Side-chain preferences of a minibinder against a DUF4258 domain-containing protein

The target was a DUF4258 domain-containing protein from Thermodesulfobacteriota: MTFNPAEEIDNEKAHSIIRDIVSGGEVIVSSHAKKRMIERRYSMQDVEHILTRGKITRKELKDTTHSWAYTIKGDDLEGDEGGVVTVIVSRQACAIITVLG

The starting binder had 90 residues: MAEFYSLPEFSEEELEDILKNGDKYKKIINELFKKSKNMDEFFELLKKRFGINFASRVIFFFRSMYGKPYSIEELYKFLILFNKFFSEPQ

The two are predicted to dock like this:
């Protein structure tokens, strides 16, 4: 099995994978991200909504994990703009790094 | 709809167990890697064996190693670094 983590995928493909994960996969929330969600009063449903309906506005290659972190911005369930930073773990799982808002 | 999982940081006890029993962990991880057709299957096998917390960290570790051979000391240091990464603002 060959793994090439330097290979970049375009935002459209990355977002398609993230949407598939939200629809039937697993969303992993770090202790930091959970704390941020409480502070921002985001539910899991707010996170799902932003990840599905928002747009990737930034991506950054994180040196520590050699993985792309995607910032997705969009409206929360009350119509106010927010954001979610996520990393793809597999085709079936992503990790929420933090929330913005 | 997706299932949400909270991932706590690894405790000192969990990290010490990995280091103390490193040969056992490495043997099992490598066996699961050899069984896998791709990284998605590797994640699923790791998750089934060790739970989603450990599995996700091993995936990130394997990415950081670019497929090179690794030592348990490298995995251990990565897990410490990864706890810090998840506990601080990004």
């Amino acid at each position: 099995m060959t793994f090439n983590p330097a290979e970049e995928i375009d935002n459209e493909k990355a977002h398609s994978i993230i949407r598939d994960i939200v629809s039937g996969g697993e969303v992993i929330v770090s202790s930091h991200a959970k704390k941020r969600m409480i502070e921002r009063r985001y539910s899991m449903q707010d996170v799902e909504h932003i990840l599905t309906r928002g747009k990737i506005t930034r991506k950054e290659l994180k040196d520590t994990t050699h993985s792309w972190a995607y910032t997705i911005k969009g409206d929360d369930l009350e119509g106010d703009e927010g954001g979610v930073v996520t990393v793809i773990v597999s085709r079936q799982a992503c990790a929420i790094i933090t929330v913005l808002g | 709809m997706a299932e949400f999982y909270s991932l706590p940081e690894f405790s000192e006890e969990e990290l010490e167990d990995i280091l103390k029993n490193g040969d056992k962990y490495k043997k099992i991880i490598n066996e699961l890697f050899k069984k896998s057709k791709n990284m998605d299957e590797f994640f699923e096998l790791l998750k089934k064996r060790f739970g989603i917390n450990f599995a996700s960290r091993v995936i990130f570790f394997f990415r950081s190693m670019y497929g090179k051979p690794y030592s348990i000391e490298e995995l251990y240091k990565f897990l410490i670094l990864f706890n810090k990464f998840f506990s601080e603002p990004q």

The site centered on two target strands, E26 to V29 and V87 to S90. Binder residues 3 to 7 paired with the first through backbone hydrogen bonds, while binder helices 2 and 3 covered the second. Helix 4 reached target K62, T64, S30 and I97. All structures and binding effects here were computed, not measured. Each design was compared with its parent, the best sequence up to that point.

For the Y5I/R63A design, the expected binding was weaker than the parent's. Binder Y5 had rested against target E26 and hydrogen-bonded to it. Binder R63, in helix 3, had hydrogen-bonded to target S67 and the backbone of I88 and V89. Neither new side chain can form such bonds, a plausible cost, but the complex could not be modelled reliably and the two effects were not separable.

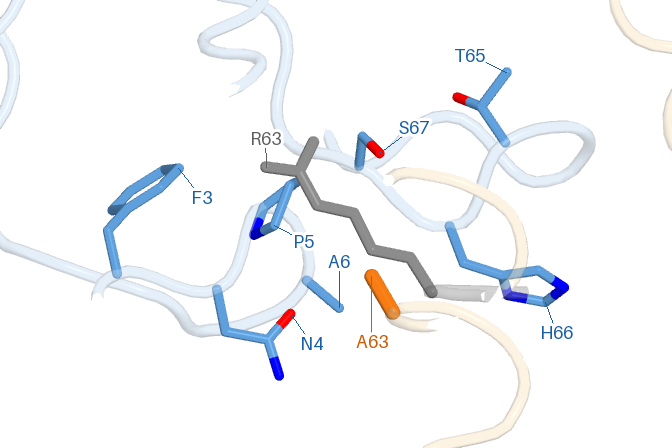
R63A near target F3, P5 and S67, with the old side chain in gray, the new one in orange and target residues in blue. The close-ups each come from a single predicted structure, whose polar contacts are dashed; a bond that most other predictions lack is treated as absent in the text.

When the binder took on F33Y/F78L, its predicted engagement was severely impaired. Binder F33, in helix 1, had leaned on target M1, while F78, in helix 4, only grazed target T64 and T65. No dependable binding mode emerged, and those modest contacts did not explain so large a drop.

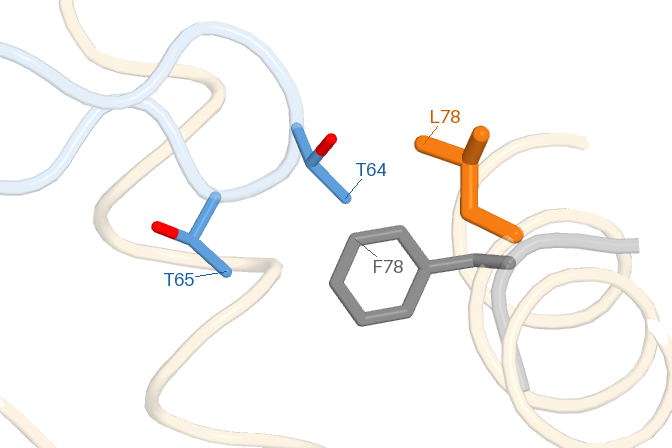
F78L overlaid on the parent's pose, beside target T64 and T65.

For D40L/S87Q, the computed call was much worse, with the binder's placement uncertain. Binder D40, in helix 2, had lain against target R91 and hydrogen-bonded to its backbone, which a leucine side chain cannot do. Binder S87 had only brushed target H32. That made D40L the likelier culprit, though it was not tested alone.

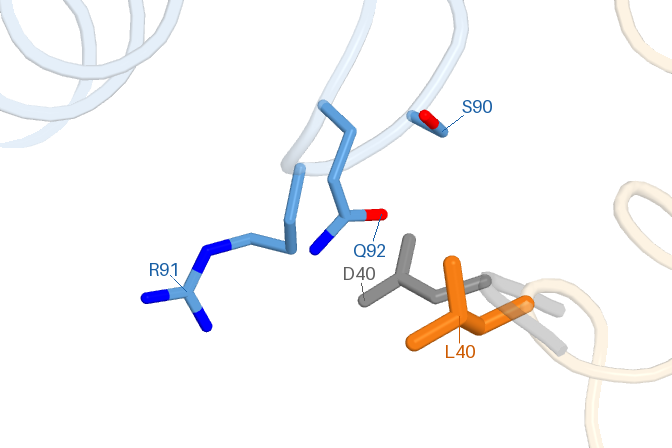
D40L overlaid on the parent's pose, beside target S90, R91 and Q92.

With I52T in place, the target was predicted to be held more weakly. Binder I52, in helix 3, had covered target E26 and I28. Threonine hardly reached I28, and elsewhere binder F85 lost contact with target K62. The shorter, more polar side chain probably left this face of the target strand poorly covered.

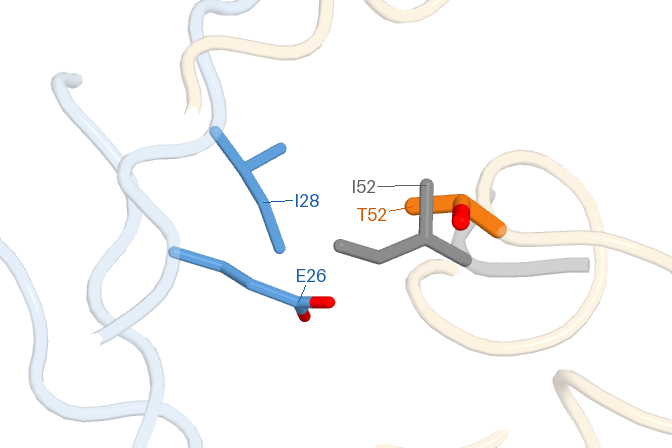
I52T beside target E26 and I28.

The modelled effect of F43R on binding was negative. Binder F43, in helix 2, had sat on target V89, S90 and A93. The variant gave no trustworthy complex, but a charged group would presumably be costly to bury against this small, largely nonpolar patch.

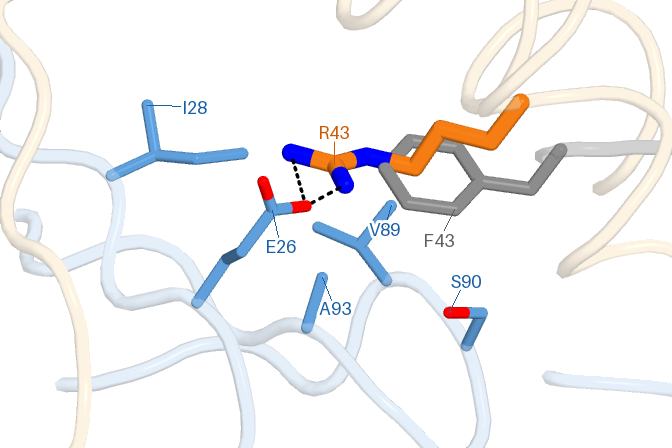
F43R among target E26, I28, V89, S90 and A93.

Incorporating F43S/F86N sharply reduced predicted affinity. It removed both the ring over target V89 and the helix 4 ring that had met target S30 and I97. The docking was left unresolved, and small polar side chains likely could not replace the lost hydrophobic surface.

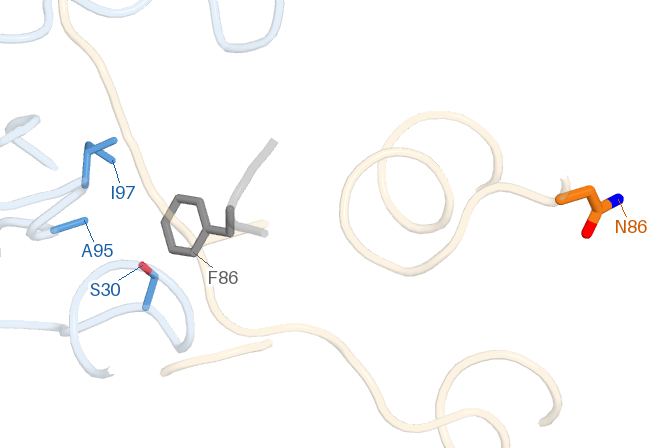
F86N overlaid on the parent's pose, near target S30, A95 and I97.

For N38W/E88V, expected binding was far weaker than the parent's, and no clear arrangement of the chains emerged. Both were binder loop residues, with N38 skimming target M1 and E88 skimming target H32. Such faint contacts left the result unexplained.

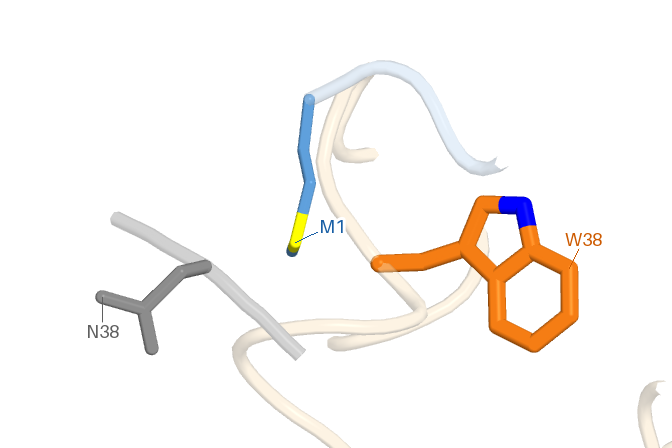
N38W overlaid on the parent's pose, near target M1.

When the binder took on Y5E, predicted engagement was roughly preserved, and the parent was kept. Glutamate retained the backbone hydrogen bond to target V29 but lost the contacts with E26 and V27. Binder M1 and A2 also released target S23 and V22, while binder F4 gained target K34 and M37, perhaps in compensation. The tyrosine thus looked replaceable, which cast more suspicion on R63A in the earlier pair.

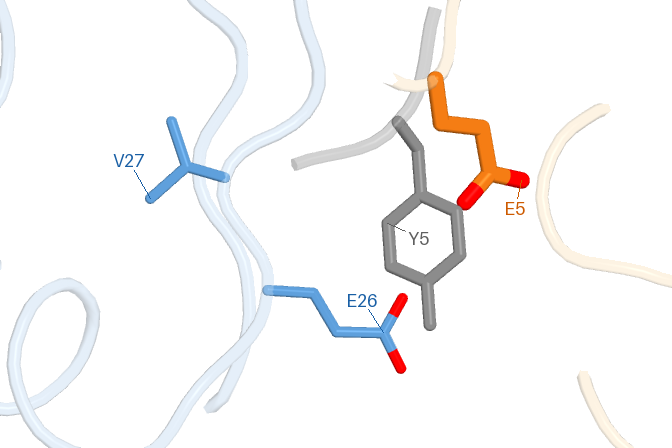
Y5E beside target E26 and V27.

For F60Y, the computed call was worse. Binder F60, in helix 3, had nestled among target T65, S67, V87 and V89. Tyrosine adds only a hydroxyl, so the site may have lacked room or a hydrogen-bond partner for it. The variant's structure was too uncertain to tell.

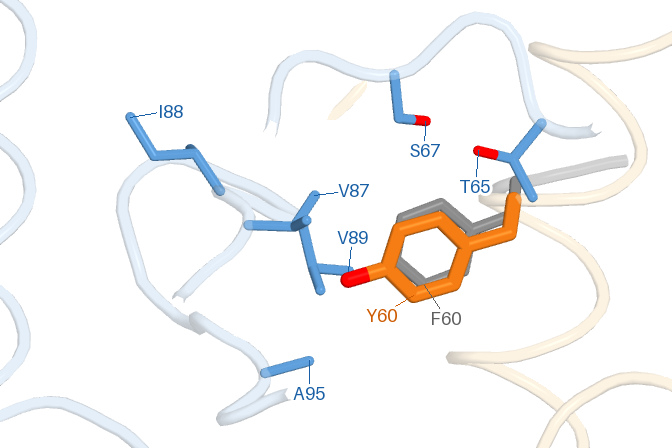
F60Y among target T65, S67, V87 and V89.

With E3K/S6D in place, the target was predicted to be held much more tightly, and this design became the parent. On the binder strand, E3 had put a negative charge near target E26. Lysine removed that pairing and kept the backbone hydrogen bonds to target G25 and V27. Binder S6 had scarcely met target V29 and K34, whereas aspartate lay against K34 and formed a salt bridge with it. Better charge matching probably explained the gain, though each substitution's share was unknown.

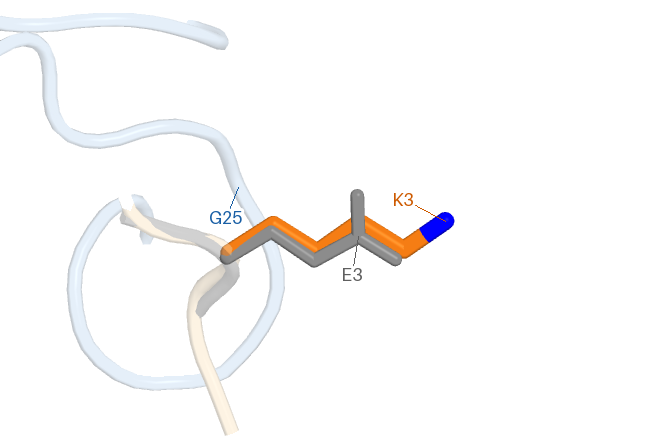
E3K beside target G25.

The modelled effect of S56T/Y66G on binding was positive, and both substitutions were carried forward. Binder S56, in helix 3, had only grazed target I28 and V89, while threonine, with its extra methyl group, settled onto I28. In this parent, binder loop residue Y66 had contacted target A6 and H66 and hydrogen-bonded to the latter. Glycine gave that up and merely brushed target F3 and P5. Binder M39 also gained target M1, and binder D40 gained target S90. Closer helix packing, a more flexible loop or both may have outweighed the loss.

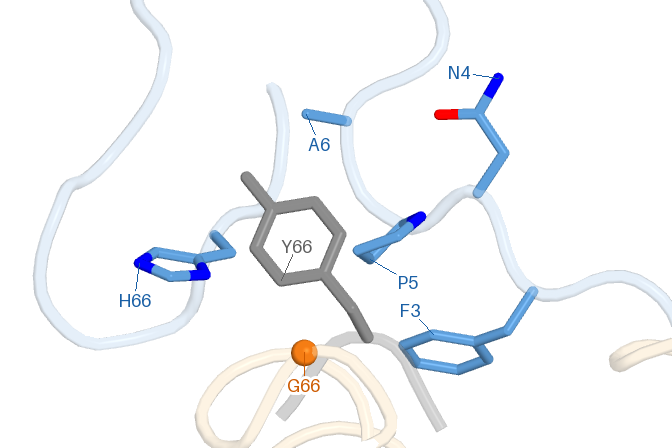
Y66G near target F3, P5, A6 and H66.

Incorporating F4N/M39L reduced predicted affinity. From the binder strand, F4 had reached target V27, V29, M44 and E48, of which asparagine kept only M44. Leucine at binder position 39 still met target M1 and F3. The contacts therefore pointed to the lost ring, without proving M39L harmless.

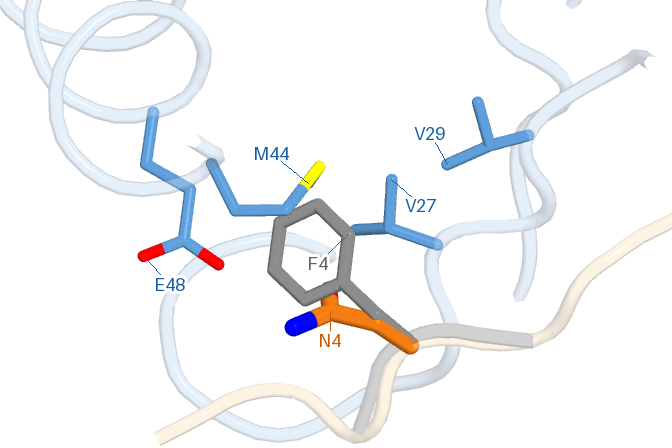
F4N among target V27, V29, M44 and E48.

For D40Y/F43N, expected binding was far weaker than the parent's, and the binder could not be placed with confidence. The pair removed the carboxylate that had bonded to the backbone of target R91, along with the ring over target V89, S90 and A93. A new aromatic residue one helical turn away apparently could not make up for them.

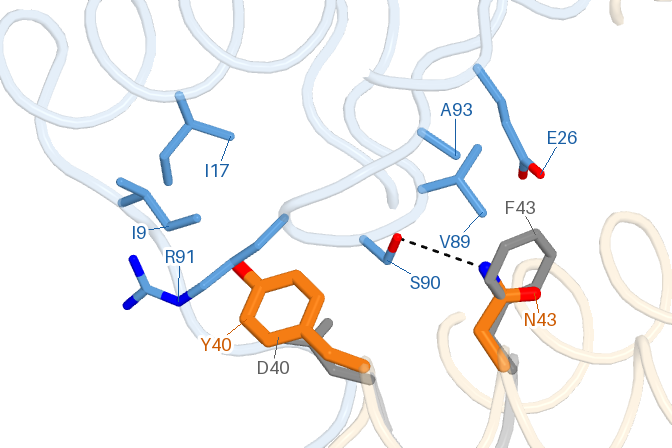
F43N and D40Y near target V89, S90, R91 and A93.

When the binder took on F62L/R63A, predicted engagement was impaired. Binder position 62 lost its faint touch on target F3. Alanine at 63 met target N4 and P5, but the hydrogen bonds to target S67 and the backbone of I88 and V89 were gone. Among other shifts, binder I59 and F60 gained target P5, while binder S36 and M39 lost target M1. The new packing seemingly did not repay the lost bonds, although R63A was again not isolated.

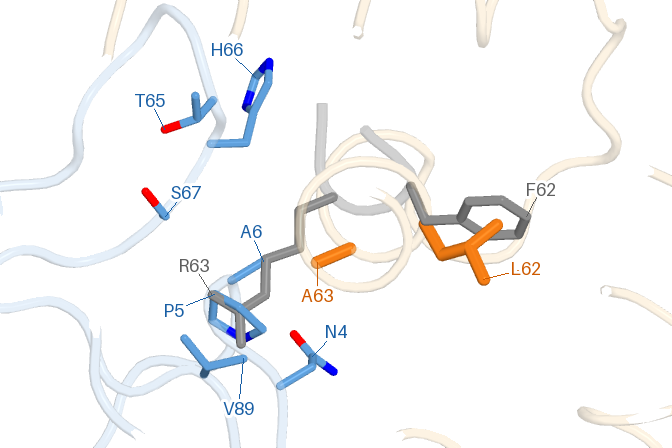
R63A and F62L near target N4, P5, S67 and V89.

For L7F/S36L, the computed call was little difference, so the parent stayed. At binder loop position 7, phenylalanine kept the contact with target I28 and the backbone bond to V29, adding S30 but losing a hydrogen bond to S31. Binder positions 36 and 39 came away from target M1, and binder D40 from target S90, while binder T56 gained target V89. The gains and losses may have cancelled.

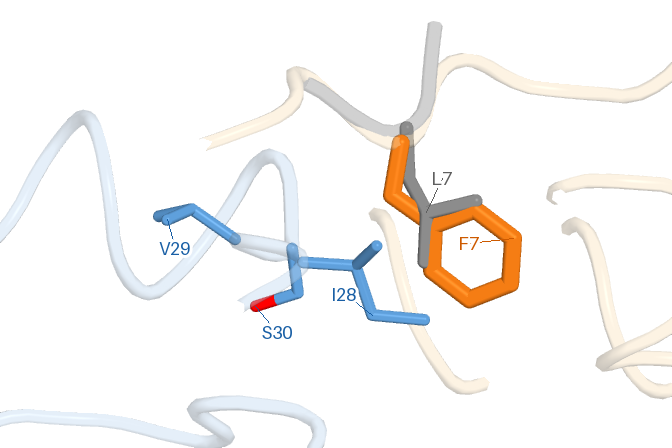
L7F beside target I28, V29 and S30.

With A2G/F60R in place, the target was predicted to be held far more weakly, with no convincing bound structure. Binder A2 had touched target V22 and shared a backbone hydrogen bond with it, and glycine may have loosened that end. Arginine brought a charge to the site by target V87 and V89, where even tyrosine had fared poorly, making it the stronger suspect.

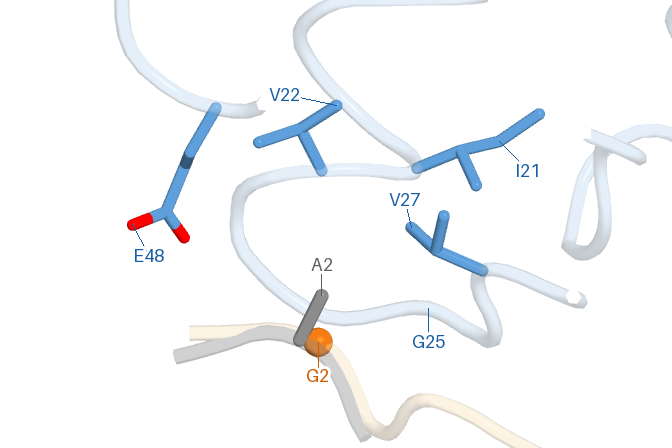
A2G near target I21, V22, G25 and V27.

The modelled effect of F82L on binding was positive, and it was kept. Binder F82, in helix 4, had made no consistent target contact, and leucine only skimmed target T64 and T65. Elsewhere, binder T56 gained target V89, binder F78 gained target T64, and the backbone of binder F86 hydrogen-bonded to target S31, though binder D40 lost target S90. The smaller side chain may have acted indirectly, letting the helices seat better.

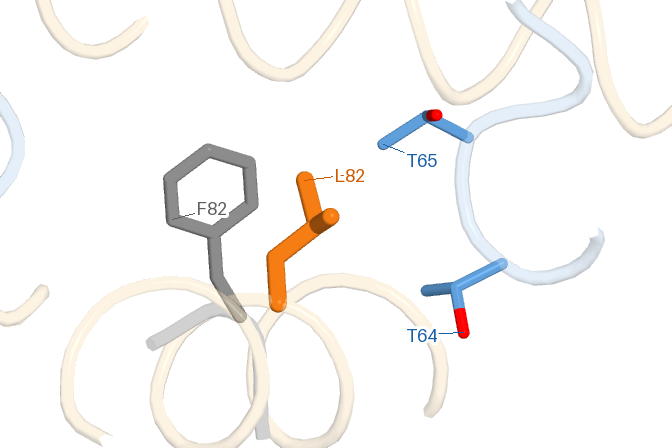
F82L beside target T64 and T65.

The best design overall carried E3K/S6D/S56T/Y66G/F82L and was predicted to bind far better than the start, with a confidently modelled interface: MAKFYDLPEFSEEELEDILKNGDKYKKIINELFKKSKNMDEFFELLKKRFGINFATRVIFFFRSMGGKPYSIEELYKFLILLNKFFSEPQ

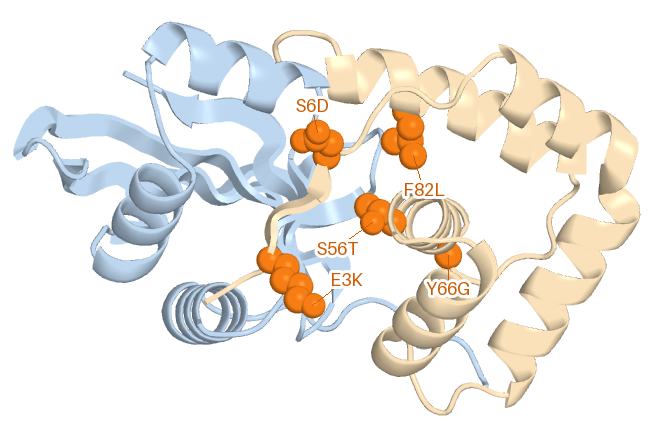
The final complex, with the target in pale blue, the binder in pale orange and side chains that differ from the start as orange spheres.

The predictions favored a binder strand paired with target G25 to V29 and matched to the nearby charges, with K3 replacing an acid near target E26 and D6 facing target K34. They favored hydrophobic anchors on the binder: F4 toward target V27, V29 and M44, F43 and F60 around target V89, and I52 on target I28. Binder D40 and R63 supplied hydrogen bonds to the target backbone, and binder F86 covered target I97, though the evidence for these and F4 came only from paired substitutions. The models also preferred T56 together with G66, and leucine over phenylalanine at binder position 82.

The clearest things to avoid, by these predictions, were arginine at binder position 43, threonine at 52 and even an added hydroxyl at 60. Pairs that put small polar residues at the aromatic anchors or removed D40 or R63 were also disfavored. Light target contact did not make a position safe to change, as N38W/E88V showed.